The target is the FAD-binding FR-type domain of the electron transfer subunit of dihydroorotate dehydrogenase B (NAD(+)) from Enterococcus faecalis.

Target sequence: RKQEMMTIVAQKQLAPRIYQLDLQGELVKDMTRPGQFVHIKVPRADLLLRRPISINQIDHSNETCRLIYRVEGAGTEVFATMKAGEQLDILGPLGNGFDI

Starting minibinder sequence: SREEEEAEASRDMIKFLAGMLKEFPGLPKADLETLLQVFENWRATYRAQERLYAGSALISGLHAELADVAQAGIDRLEELIRQH

All structures and binding changes described here are computed predictions, not measurements.

## Variant 1

Swapping binder glutamate 6 to arginine weakens predicted binding. In the starting design, this helix 1 glutamate hydrogen bonds to the backbone of target Asn96 and Gly97. Arginine may be a poor partner for that backbone, but the variant cannot be placed reliably, so its contacts are unknown. The starting design is retained.

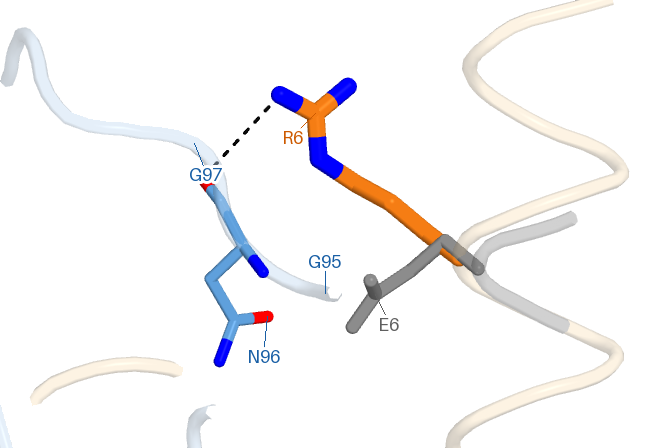
Glutamate 6 (gray) to arginine (orange), with target Gly95, Asn96 and Gly97 in blue. Each close-up shows one of several predicted models, with close polar atoms joined by dashes; the text follows the consensus of the predictions, so the two can differ.

## Variant 2

Following the swap of phenylalanine 16 to glutamine, predicted affinity increases greatly over the starting design. The helix 1 phenylalanine lies against target Ile68, Tyr69 and Arg70, whereas glutamine hydrogen bonds to the backbone of target Pro52. Binder Gly19 gains a backbone hydrogen bond to target Arg70, and binder Met20 reaches target Tyr69 and Arg70. A slimmer, polar side chain may let the helix settle better, outweighing a few contacts lost elsewhere. The swap is carried forward.

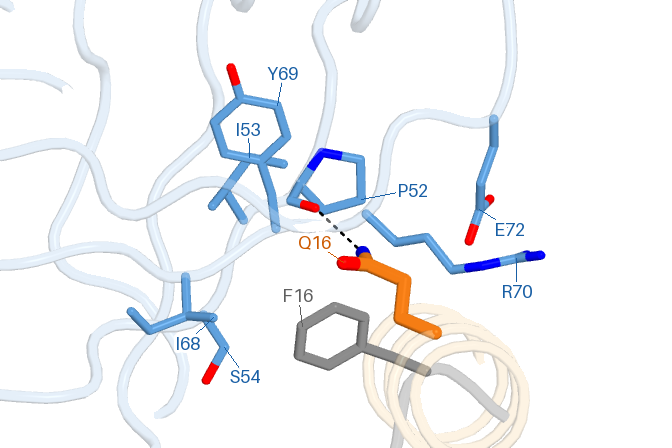
Phenylalanine 16 to glutamine, with target Pro52, Ile68, Tyr69 and Arg70.

## Variant 3

Once valine 38 to glutamine, threonine 45 to leucine and serine 56 to methionine are in place, the binder is predicted to bind far more loosely. Beforehand, on helix 2, binder Val38 rests on target Asn56 and Ile68, and binder Thr45 hydrogen bonds to the backbone of target Pro34. Binder Ser56, in a loop, has no stable contact. No dependable arrangement emerges to show which swap is responsible, and all are discarded.

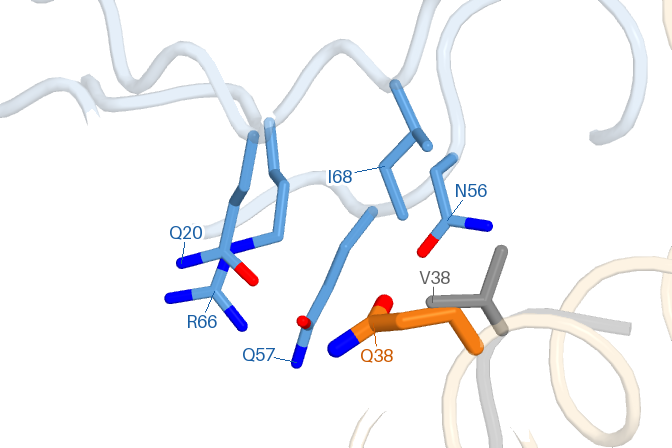
Valine 38 to glutamine, with target Asn56, Gln57 and Ile68.

## Variant 4

Due to the swaps of glutamate 6 to histidine, glutamate 23 to phenylalanine and threonine 34 to glutamate, the modelled interaction is undermined. The binder sits differently, with its Glu34 forming salt bridges to target Lys12 and Arg66 in place of threonine's contact with target Leu14. Binder His6 and Phe23 find no lasting partners, and the salt bridge to target Arg70 disappears. The new charge pairs apparently do not compensate, and the variant is set aside.

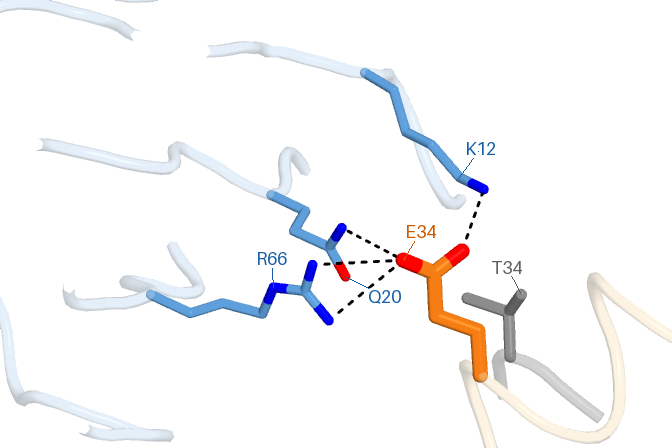
Threonine 34 to glutamate, with target Lys12, Gln20 and Arg66, the old binder overlaid on the new pose.

## Variant 5

The variant combining glutamate 6 to threonine, methionine 20 to leucine and tryptophan 42 to leucine is dropped, as it is predicted to bind far worse. In the best design so far, binder Met20 and Trp42 converge on target Ile68 from helices 1 and 2. Leucines may fill that space poorly, although the variant's placement is uncertain and no swap is isolated.

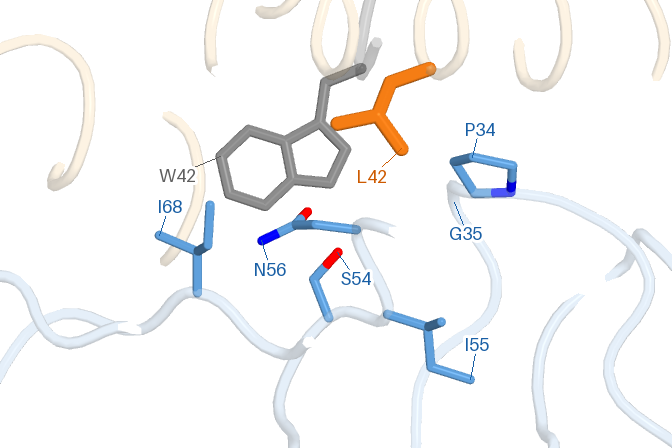
Tryptophan 42 to leucine, with target Ser54, Asn56 and Ile68.

## Variant 6

With tryptophan 42 to tyrosine alone, the computed interaction loses much strength against the best design so far. The tryptophan hydrogen bonds to target Ser54 and lies across target Ser54, Asn56 and Ile68; with tyrosine, no reliable complex is predicted. An aromatic hydrogen bond donor is evidently not enough, suggesting that the size and geometry of the indole ring matter. Tryptophan stays.

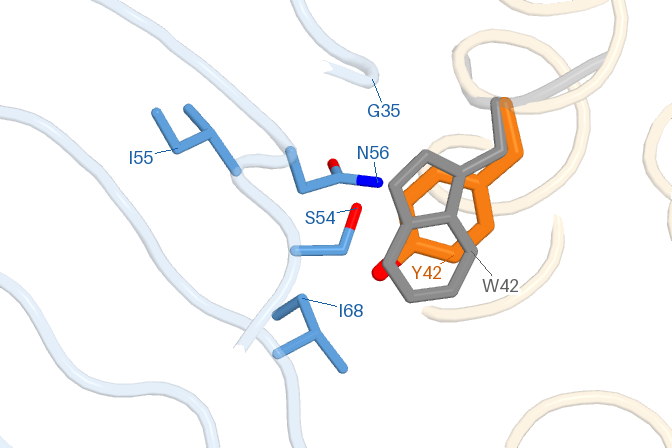
Tryptophan 42 to tyrosine, overlaid on the earlier design's pose, with target Ser54, Asn56 and Ile68.

## Variant 7

Swapping glutamate 6 to histidine, leucine 17 to glutamate and aspartate 31 to threonine greatly improves predicted binding. Binder position 6 trades a hydrogen bond to the backbone of target Gly95 for contact with target Phe37 and Ile100 and a hydrogen bond to target Asp99. Binder Glu17 and Thr31 only graze target Ser54 and Leu14, respectively. Histidine's polar ring plausibly suits this partly hydrophobic, partly acidic patch, but it makes no such contacts in variant 4 and cannot take sole credit. All three swaps are carried forward.

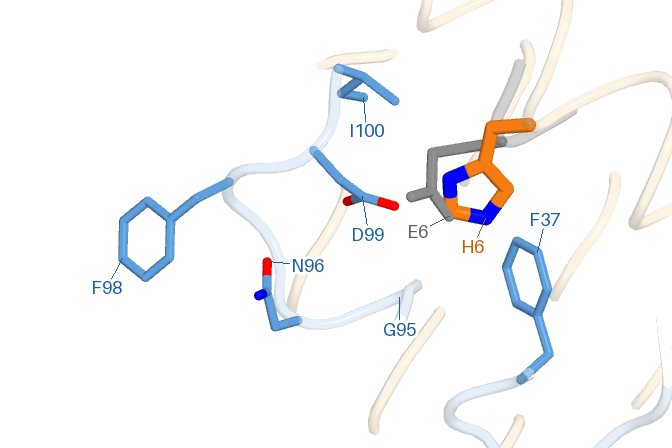
Glutamate 6 to histidine, with target Phe37, Asp99 and Ile100.

## Variant 8

Following lysine 15 to methionine, glutamate 23 to methionine and leucine 52 to phenylalanine, predicted affinity decreases sharply. Binder Met23 still meets target Arg17 and Ile18 but cannot form the salt bridge to target Arg70. Binder Phe52 keeps target Gly97 and loses Asn96, while binder position 15 remains marginal. Hydrogen bonds from binder His6 and Gly19 also disappear, so the cost may be distributed. None of the swaps is kept.

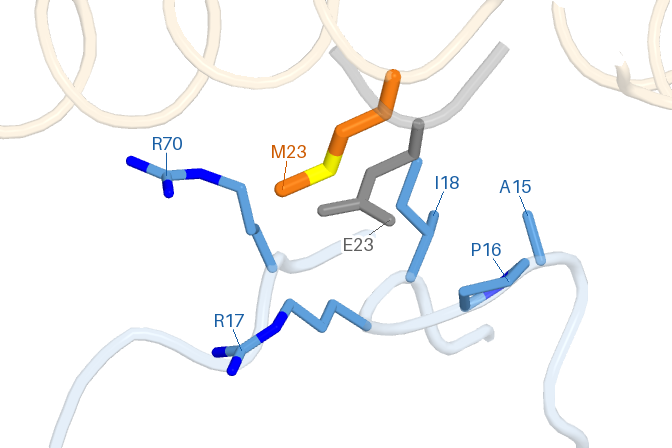
Glutamate 23 to methionine, with target Arg17, Ile18 and Arg70.

## Variant 9

Once threonine 34 to histidine, valine 38 to histidine and glutamine 49 to threonine are introduced on helix 2, the binder is expected to bind far more loosely. The histidines add hydrogen bonds to target Gln20 and Asn56, but binder position 49 loses its bond to the backbone of target Gly95. Binder Glu3, His6 and Tyr53 also lose contacts along that target loop, which may outweigh the additions. The variant is discarded.

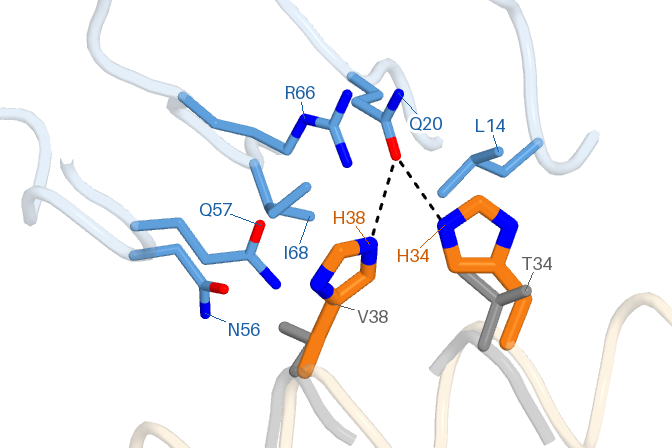
Valine 38 and threonine 34 to histidine, with target Leu14, Gln20, Asn56 and Ile68.

## Variant 10

With the swap of tyrosine 53 to arginine, the modelled interaction is essentially undisturbed. This helix 2 tyrosine lies along target Gly95, Gly97 and Ile100 and hydrogen bonds to the same loop, whereas arginine holds no stable contact. Binder His6 and Thr34 pick up contacts, but these do not clearly explain why the loss costs so little. Tyrosine is retained.

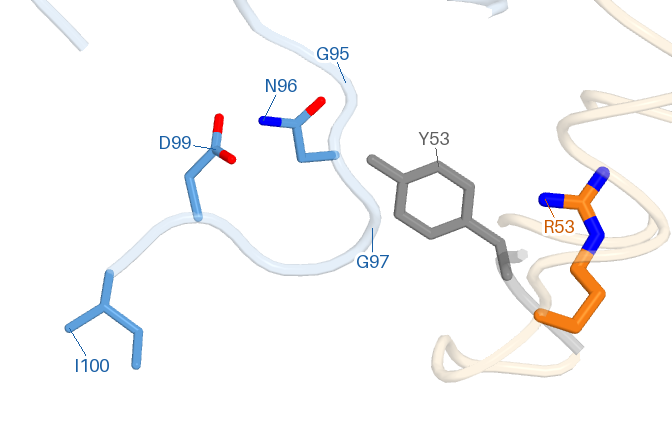
Tyrosine 53 to arginine, with target Gly95, Gly97, Asp99 and Ile100.

## Variant 11

The glutamate 23 to tryptophan variant brings no clear predicted gain or loss. Tryptophan leans on target Pro16 and Arg17, giving up the salt bridge to target Arg70, while binder Asp12 gains one to target Arg51. Either these changes balance or the original bridge contributes little. The best design so far is unchanged.

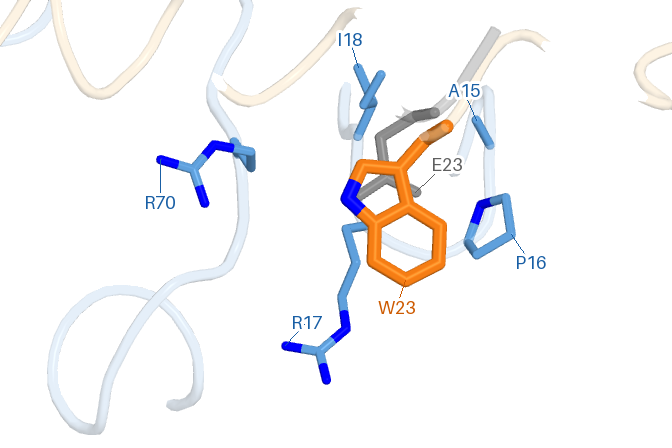
Glutamate 23 to tryptophan, with target Pro16, Arg17 and Arg70.

## Variant 12

With threonine 45 to glycine, the computed interaction gains strength over the best design so far. Threonine sits against target Pro34 and Gly35, whereas glycine only brushes target Arg33 and Pro34. One helical turn away, binder Asn41 now contacts target Pro34 and hydrogen bonds to the backbone of target Asn56. Removing the side chain probably lets helix 2 approach more closely. The swap is carried forward.

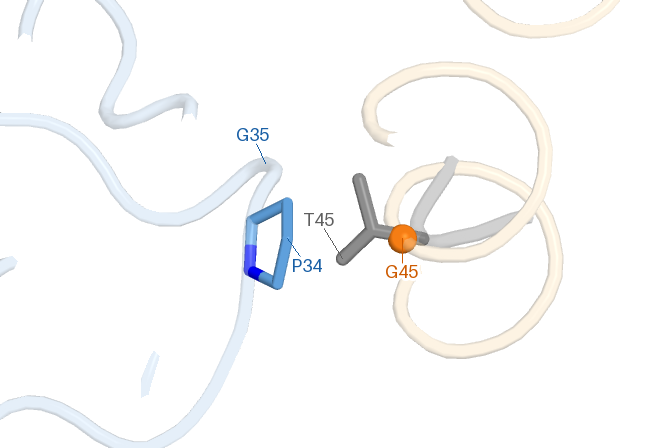
Threonine 45 to glycine, with target Pro34 and Gly35.

## Variant 13

Swapping glutamate 3 to phenylalanine, leucine 35 to lysine and leucine 52 to serine greatly weakens predicted binding. Binder position 3 releases target Ile100, and position 52 releases target Asn96 and Gly97. The binder shifts, with its Lys35 hydrogen bonding to target Asn56 and the Ile68 backbone, where leucine only skims target Leu14 and Ile18. Binder Ala9 also leaves target Phe37 and Pro52, suggesting poorer seating of helix 1. The swaps are rejected together.

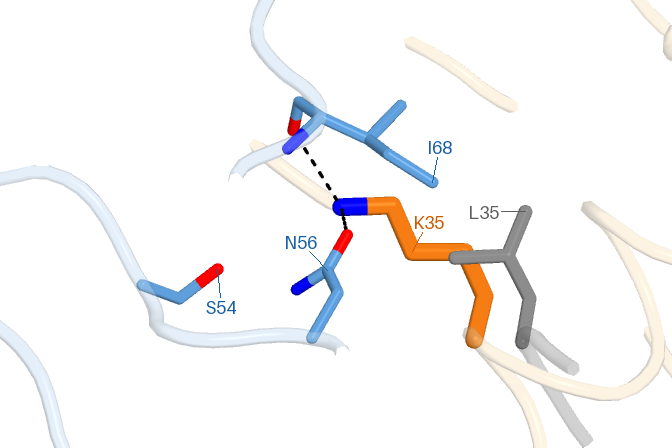
Leucine 35 to lysine, with target Ser54, Asn56 and Ile68, the old binder overlaid on the new pose.

## Variant 14

Following histidine 6 to lysine, asparagine 41 to tyrosine and tryptophan 42 to valine, predicted affinity decreases steeply. Binder Lys6 forms a salt bridge with target Asp99 but lacks histidine's contact with target Phe37. Binder Tyr41 forfeits the hydrogen bonds to target Asn56, which binder Val42 scarcely reaches. Given variant 6, losing tryptophan is a likely contributor. The best design so far stands.

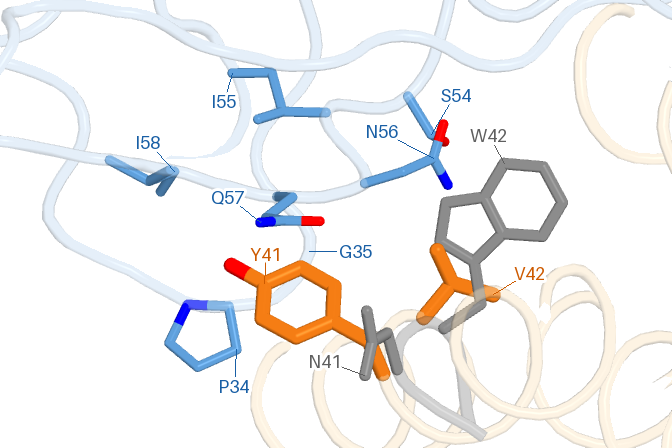
Asparagine 41 to tyrosine and tryptophan 42 to valine, with target Pro34, Ser54 and Asn56.

## Variant 15

Once arginine 2 to tyrosine, methionine 20 to serine and tyrosine 46 to phenylalanine are in place, the binder is predicted to bind much more loosely. Binder Tyr2 finds target Phe37, His39 and Leu94 and removes a positive charge near target Arg1. However, binder Ser20 offers only a hydrogen bond to target Arg70, where methionine covers target Ile18, Ile68, Tyr69 and Arg70. Binder Phe46 also lacks the hydroxyl to bond with target Ser54. Either loss could contribute, and the variant is discarded.

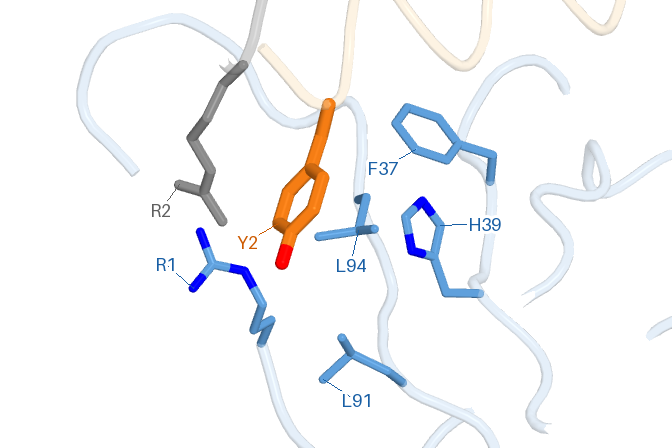
Arginine 2 to tyrosine, with target Arg1, Phe37, His39 and Leu94, the old binder overlaid on the new pose.

## Variant 16

With the swap of glutamate 23 to glycine, the modelled interaction is largely undisturbed. Contacts with target Arg17 and Ile18 vanish, along with the salt bridge to target Arg70. Together with variant 11, this suggests that the bridge adds little, perhaps because water competes for both charges. The swap is not carried forward.

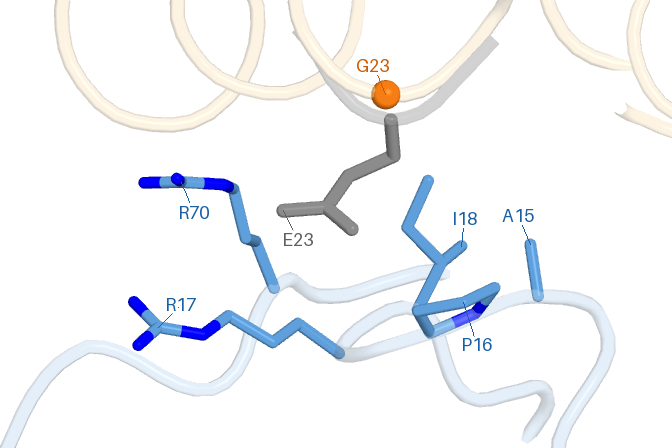
Glutamate 23 to glycine, with target Arg17, Ile18 and Arg70.

## Variant 17

The glutamine 83 to glutamate variant shows no appreciable gain or loss in predicted binding. Neither side chain, on binder helix 3, keeps contact with the target, which probably explains why the added charge matters little. Glutamine is retained.

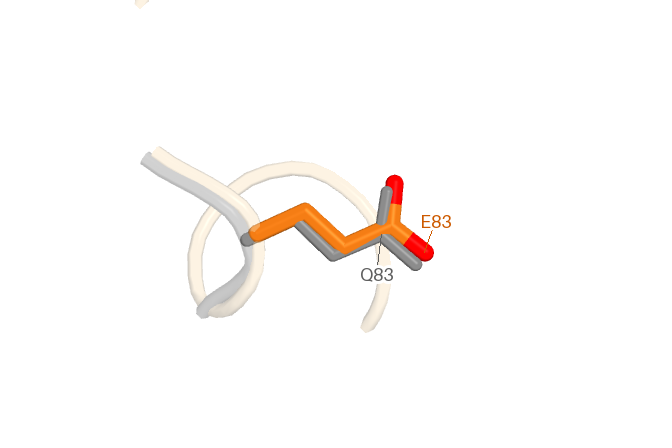
Glutamine 83 to glutamate, with no target residue near enough to draw.

## Final design and target preferences

The best design overall carries glutamate 6 to histidine, phenylalanine 16 to glutamine, leucine 17 to glutamate, aspartate 31 to threonine and threonine 45 to glycine. It is predicted to bind far better than the starting design.

Final sequence: SREEEHAEASRDMIKQEAGMLKEFPGLPKATLETLLQVFENWRAGYRAQERLYAGSALISGLHAELADVAQAGIDRLEELIRQH

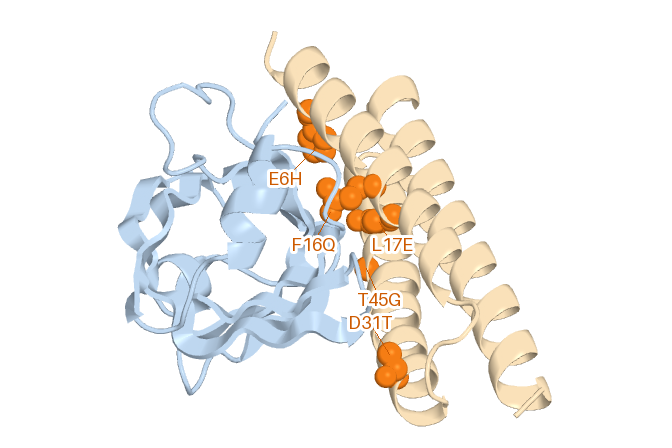
The final complex, with the target pale blue, the binder pale orange and side chains that differ from the start as orange spheres.

The predictions favor tryptophan at binder position 42, against target Ser54, Asn56 and Ile68, where even tyrosine is a poor substitute. They favor less bulk at two other binder sites: glutamine over phenylalanine at 16, finally lying against target Tyr69, Arg70 and Glu72, and glycine over threonine at 45, opposite target Pro34. Single swaps support each preference.

Combined swaps point more tentatively to hydrophobic binder Met20 and Val38 around target Ile68, and to binder His6 beside target Phe37 and Ile100. They also suggest keeping the hydrogen bonding side chains of binder Asn41, Tyr46 and Gln49. Binder positions 23, 53 and 83 tolerate the individual swaps tried.

The predictions disfavor arginine in place of glutamate at binder position 6, and combinations that shrink binder Met20 or Trp42 or pull away from the target loop spanning Gly95 to Ile100. New salt bridges and hydrogen bonds do not assure better predicted binding, which appears to depend more on how well both helices sit against the target.